Substitutions in a minibinder against urease subunit gamma

Target, urease subunit gamma from Pseudomonadota: MQLTPREFDKLLVYAMADVALKRKAKGLKLNYPEAVAVISAVALDGARAGKTIEEVTQDASAALTKADVMEGVADLIPMVQIEAVFTDGSRLVTVHTPIQ

Starting binder: SEDLENLSIEELVEKLLDLMNPIMMKLPAKKEKKERAKYADKVNSGVGIGFDKKGNFLVRPVTFKSDKEMKRALRRSIKMAKELLKELEEKEKQ

All structures and binding outcomes here are computed predictions, not measurements.

1. S66N changes a binder loop serine that only grazes target K10. The S66N variant is predicted to keep about the affinity of the starting design. Asparagine brushes K10 just as lightly, so the exchange of small polar side chains probably matters little here. The starting design remains the running best.

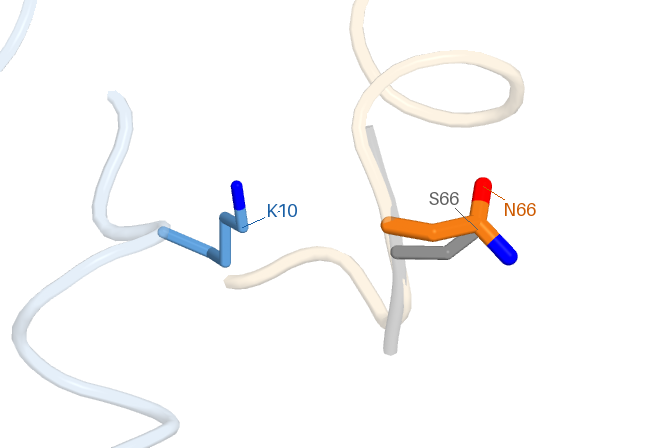
S66N beside target K10, with the old side chain gray, the new one orange and target residues blue. Dashes in these pictures mark polar contacts in a single prediction; some don't hold up in repeat predictions, and the text doesn't count them.

2. M25F replaces a methionine in binder helix 1 that rests against target L76. What M25F produces is far weaker predicted binding. The mutant cannot be placed reliably on the target, so its contacts are unknown. A rigid ring may not fit where the flexible methionine does.

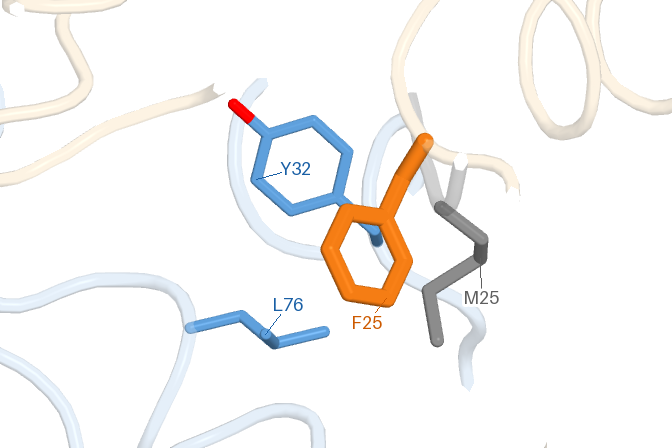
M25F with target Y32 and L76.

3. L17Y alters a binder helix 1 leucine that sits among target M16, V19, P33 and E34. Annotation for L17Y: predicted to be a much worse binder. No dependable complex emerges. Tyrosine is probably too bulky for this largely nonpolar pocket, and burying its hydroxyl could add to the cost.

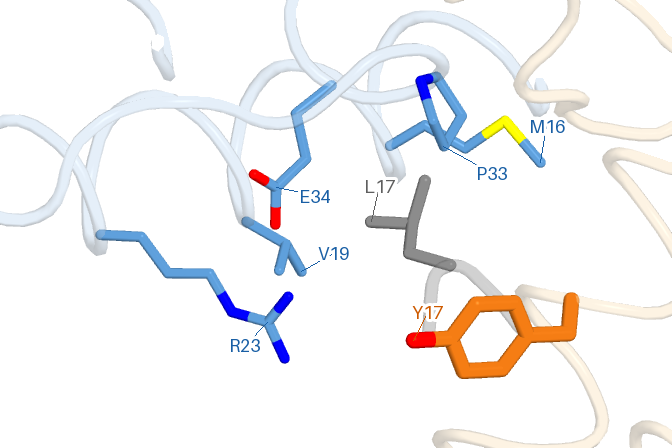
L17Y laid onto the earlier design's pose, with target M16, V19, P33 and E34.

4. D67F replaces an aspartate in binder helix 3 that forms a salt bridge with target K10. Bottom line on D67F: predicted binding is essentially unaffected. The ring lies against target D9 and K10, while binder M70 gains contact with target L12 and binder F64 loses it. New packing may offset the missing charge pair. The substitution is not kept.

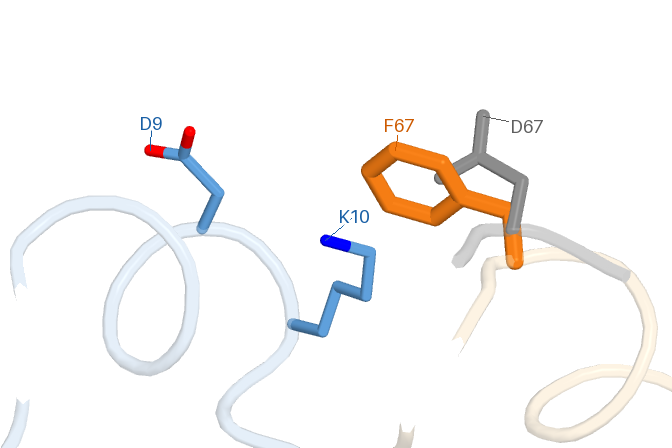
D67F with target D9 and K10.

5. D18P changes a binder helix 1 aspartate that pairs with target R23 and lies near the like charge of target E34. Put simply, D18P is expected to make the binder stick far less tightly. Its position on the target becomes uncertain. Proline lacks the amide hydrogen needed for helical hydrogen bonding and probably distorts this contact helix.

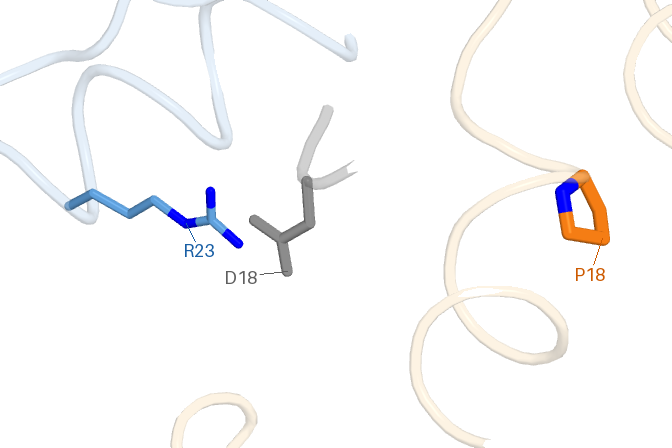
D18P laid onto the earlier design's pose, with target R23.

6. F64D acts on a binder loop residue that touches target L12 and shares a backbone hydrogen bond with target K10. Computed outcome of F64D: it strongly destabilizes the complex. There is no trustworthy arrangement to inspect. Replacing a large hydrophobic group with a charge may unsettle the loop that presents this backbone to the target.

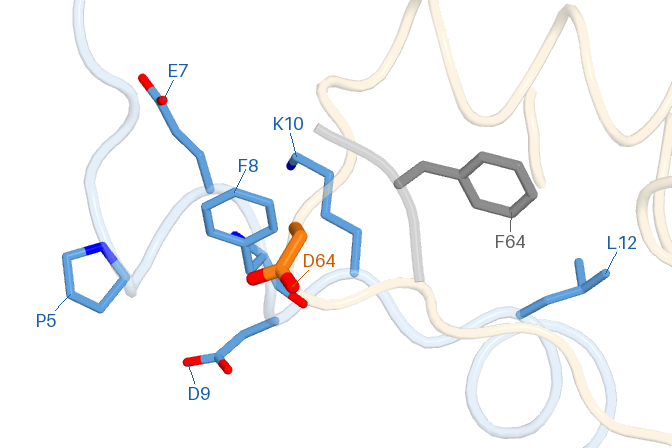
F64D laid onto the earlier design's pose, with target residues including D9, K10 and L12.

7. M24P replaces a binder helix 1 methionine lying against target Y32 and P33. The M24P variant loses a great deal of predicted affinity. No binding geometry is well defined. Both helix distortion and lost nonpolar packing are plausible causes, and this mutant cannot separate them.

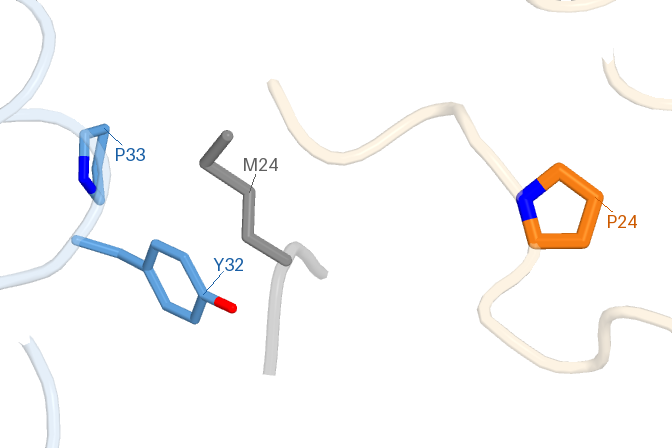
M24P laid onto the earlier design's pose, with target Y32 and P33.

8. L17V shortens the binder leucine that contacts target M16, V19, P33 and E34. What L17V produces is weaker modelled binding. Valine still reaches M16 and E34 but not V19 or P33, and binder T63 loses target L11. Since tyrosine also fares poorly, the pocket seems to suit a side chain of leucine's size.

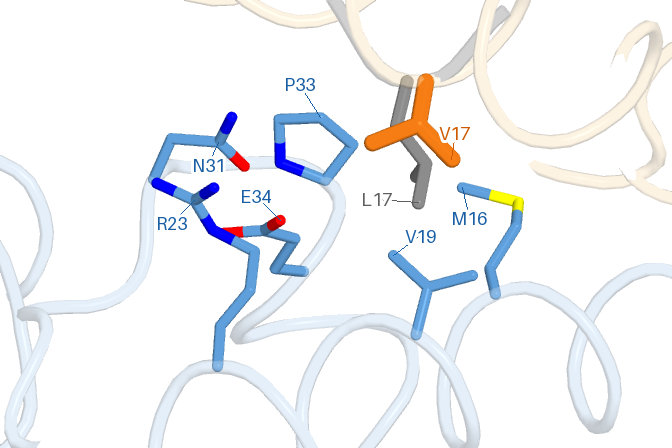
L17V with target residues including M16, V19, P33 and E34.

9. F57L changes a residue in binder strand 2 whose ring meets target Y32, V36 and V80 and whose backbone pairs with target Q81. Annotation for F57L: predicted to be a much better binder. Leucine retains V36, V80 and the backbone bond, but gives up Y32. The contacts alone do not explain the gain, though a smaller, more adaptable hydrophobic group may let the strands pair with less strain. F57L becomes the running best.

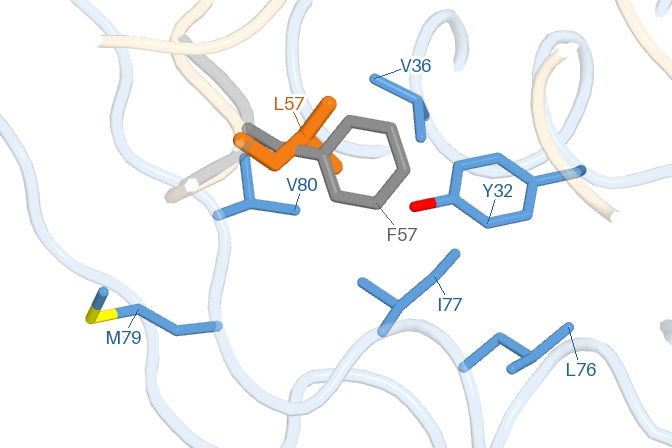
F57L with target residues including Y32, V36 and V80.

10. D18F, made on the F57L binder, replaces the aspartate that bridges to target R23 close to target E34. Bottom line on D18F: computed binding is about the same. Phenylalanine finds no lasting partner on the target. Either the salt bridge contributes little, or its loss is balanced by relief of repulsion from E34. This suggests that D18P suffers from its effect on the backbone. D18 stays.

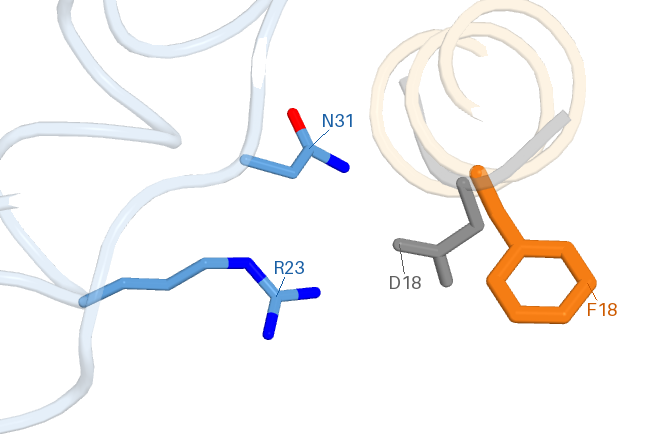
D18F with target R23 and N31.

11. E14A trims a binder helix 1 glutamate that lies along target V19 and R23. Put simply, the binder is predicted to stick much as before. Alanine only skims those residues, so the glutamate's packing appears dispensable, or is offset by alanine's preference for helices. The running best is unchanged.

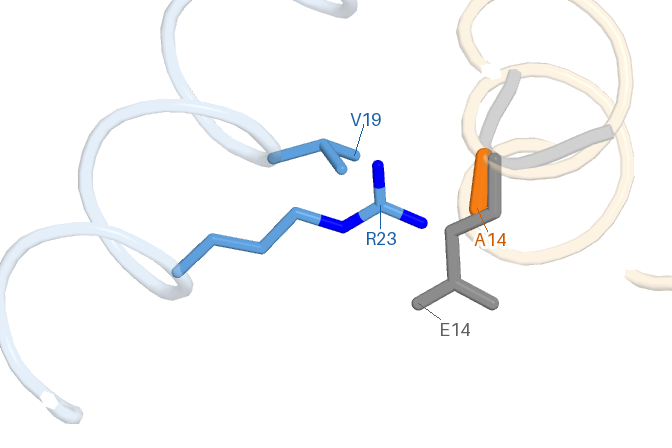
E14A with target V19 and R23.

12. V59E alters a binder strand 2 valine that nestles against target S40 and I82 and makes backbone hydrogen bonds with target Q81 and E83. Predicted outcome of V59E: it greatly destabilizes the complex. Glutamate holds no stable contact, binder L57 loses target V36 and V80, and binder P61 loses target E83. The cost of burying a charge probably disrupts the strand pairing.

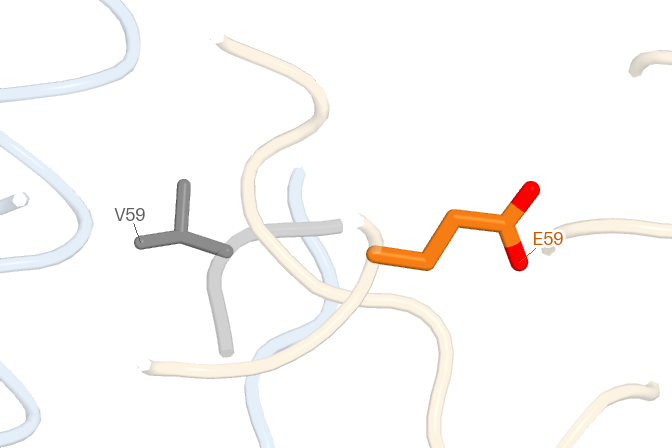
V59E, with the old binder laid onto the new pose and no target residue near enough to draw.

13. G46L adds a side chain to a binder loop glycine in marginal contact with target L12. The G46L variant gains predicted affinity. Leucine itself makes no persistent target contact. However, binder I49 gains target P33, and binder L57 trades target V36 for I77 and adds backbone hydrogen bonding to target Q81. The benefit is probably indirect, perhaps through a less flexible loop. F57L/G46L becomes the running best.

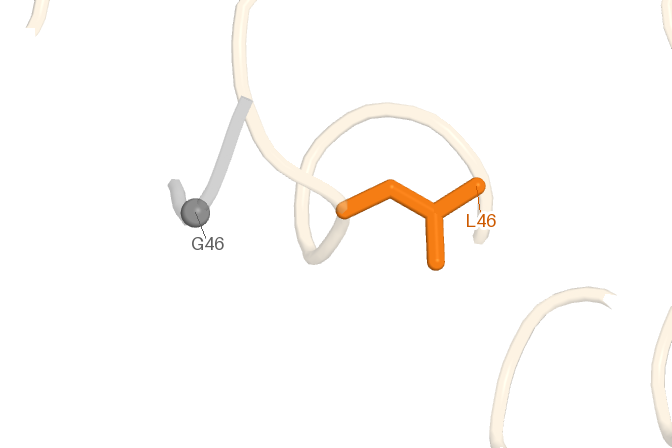
G46L, with the old binder laid onto the new pose and no target residue near enough to draw.

14. L57P replaces the binder leucine that now contacts target Y32, I77 and V80 and bonds through its backbone to target Q81. What L57P produces is weaker predicted binding. Proline touches target Y32 and V36 and keeps some pairing with Q81, but loses I77 and V80. Binder N21 also loses its hydrogen bond to the target Y32 backbone. Proline's short reach and missing amide hydrogen probably suit this strand poorly.

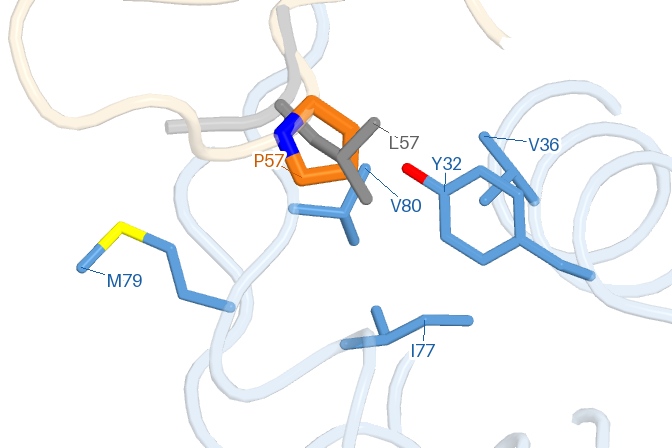
L57P with target residues including Y32, V36, I77 and V80.

15. G48M changes a binder loop glycine that lightly brushes target L12 and V13. Annotation for G48M: probably a worse binder, according to the prediction. Methionine settles against V13, while binder L57 shifts from target I77 to V36. Making room for the side chain may displace the loop and the nearby strand, outweighing the added contact.

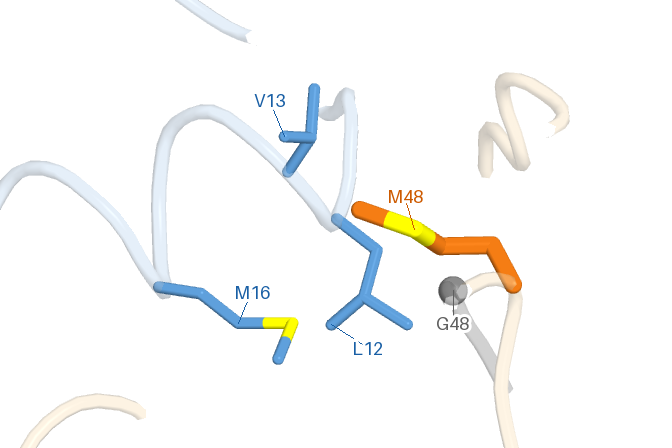
G48M with target L12, V13 and M16.

16. V47I enlarges a binder loop valine that leans on target L12. Bottom line on V47I: modelled binding is largely unaffected. Isoleucine contacts target M16 instead, and binder D67 adds packing against target K10. One nonpolar contact seems to stand in for another, and the substitution is not carried forward.

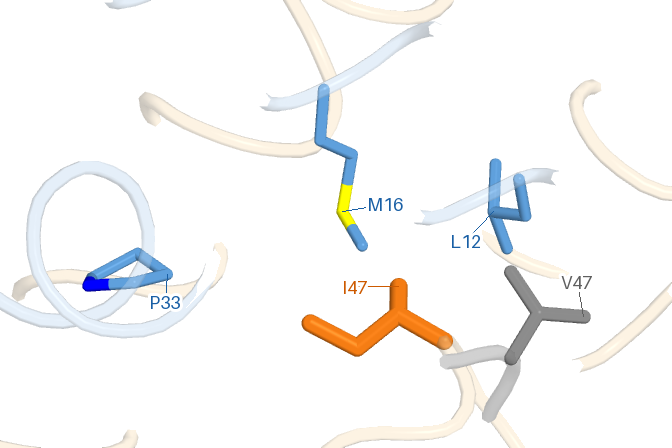
V47I with target L12, M16 and P33.

17. L57Y changes the binder leucine seated against target Y32, I77 and V80. Put simply, L57Y is predicted to make the binder stick far less tightly. Tyrosine hydrogen bonds to target Y32 and the target L76 backbone, but no longer packs with I77 or V80. Binder M25 loses target Y32, and binder D52 loses its hydrogen bond to target Q81. Like the original phenylalanine, this ring is probably too bulky for the site.

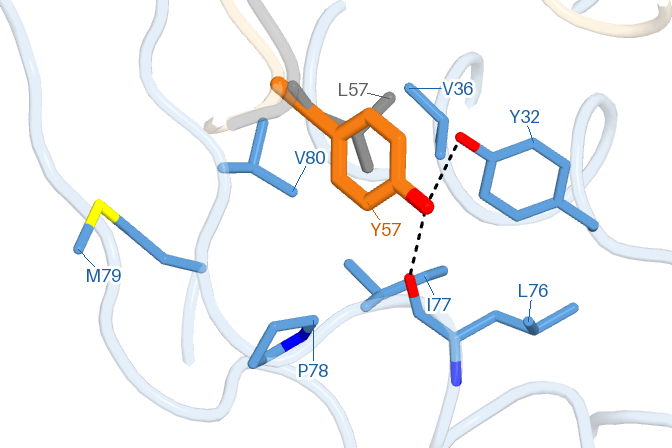
L57Y with target residues including Y32, L76, I77 and V80.

18. L57T puts threonine in place of the same binder leucine, beside target Y32, I77 and V80. Computed outcome of L57T: it destabilizes the complex. Threonine hydrogen bonds to target Y32 and touches V36 and V80, but misses I77. Among other shifts, binder I49 loses target P33 and binder D52 loses target Q81. A small polar group probably fills this hydrophobic site less well than leucine.

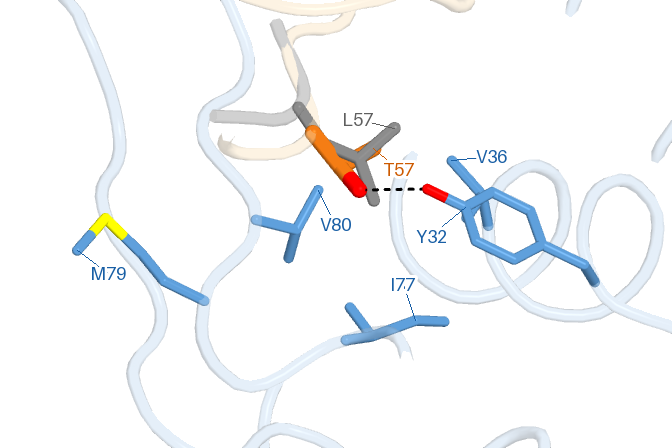
L57T with target residues including Y32, V36, I77 and V80.

19. V59F enlarges the binder valine that contacts target S40 and I82 and pairs with the target backbone at Q81 and E83. The V59F variant shows a large drop in predicted affinity. The ring lies against target P33, V36 and A37 instead, and the residue's backbone pairing disappears. Binder I49 loses target P33 and V36, and binder D52 loses target Q81. The ring probably cannot fit valine's space and pushes the strand out of position.

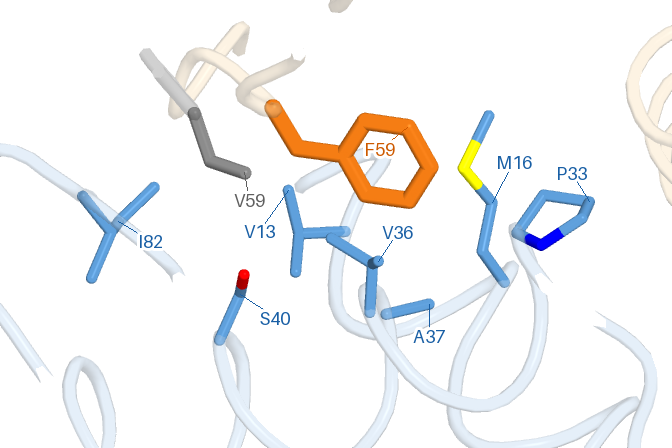
V59F with target residues including P33, V36, A37, S40 and I82.

The best design overall is F57L/G46L, with a confidently modelled interface and far better predicted binding than the start: SEDLENLSIEELVEKLLDLMNPIMMKLPAKKEKKERAKYADKVNSLVGIGFDKKGNLLVRPVTFKSDKEMKRALRRSIKMAKELLKELEEKEKQ

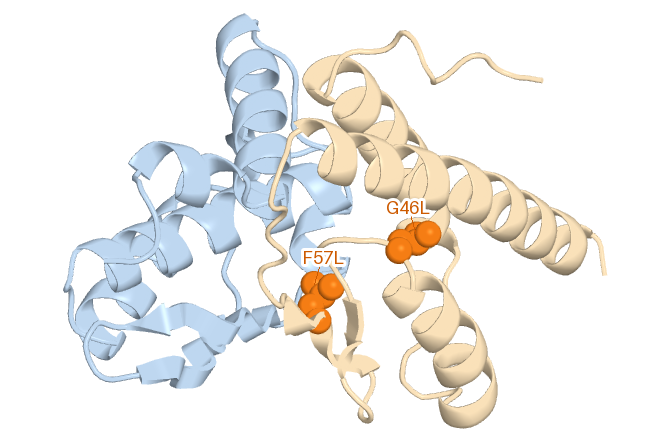
The final complex, with the target pale blue, the binder pale orange and the side chains from F57L/G46L as orange spheres.

The predictions favor a binder that pairs a strand with target Q81 and E83 and lays a helix across target M16, V19, Y32 and P33. On the strand, binder position 57 does best with leucine, a medium aliphatic side chain facing target Y32, I77 and V80. Binder position 59 favors compact valine against target S40 and I82. On the helix, binder L17 is preferred to both valine and tyrosine, and flexible M25 to phenylalanine. In the binder loops, the predictions favor leucine over glycine at 46, glycine over methionine at 48 and phenylalanine over aspartate at 64.

Binder positions 14, 47, 66 and 67 tolerate the substitutions tried, and 18 accepts phenylalanine, so the salt bridges to target K10 and R23 each appear replaceable. The predictions argue against proline in the contact helix or strand, aromatic rings at binder positions 17, 25, 57 and 59, and negative charge at 59 or 64. They favor nonpolar side chains sized to preserve the strand pairing over new hydrogen bonds or contacts that disturb the fit.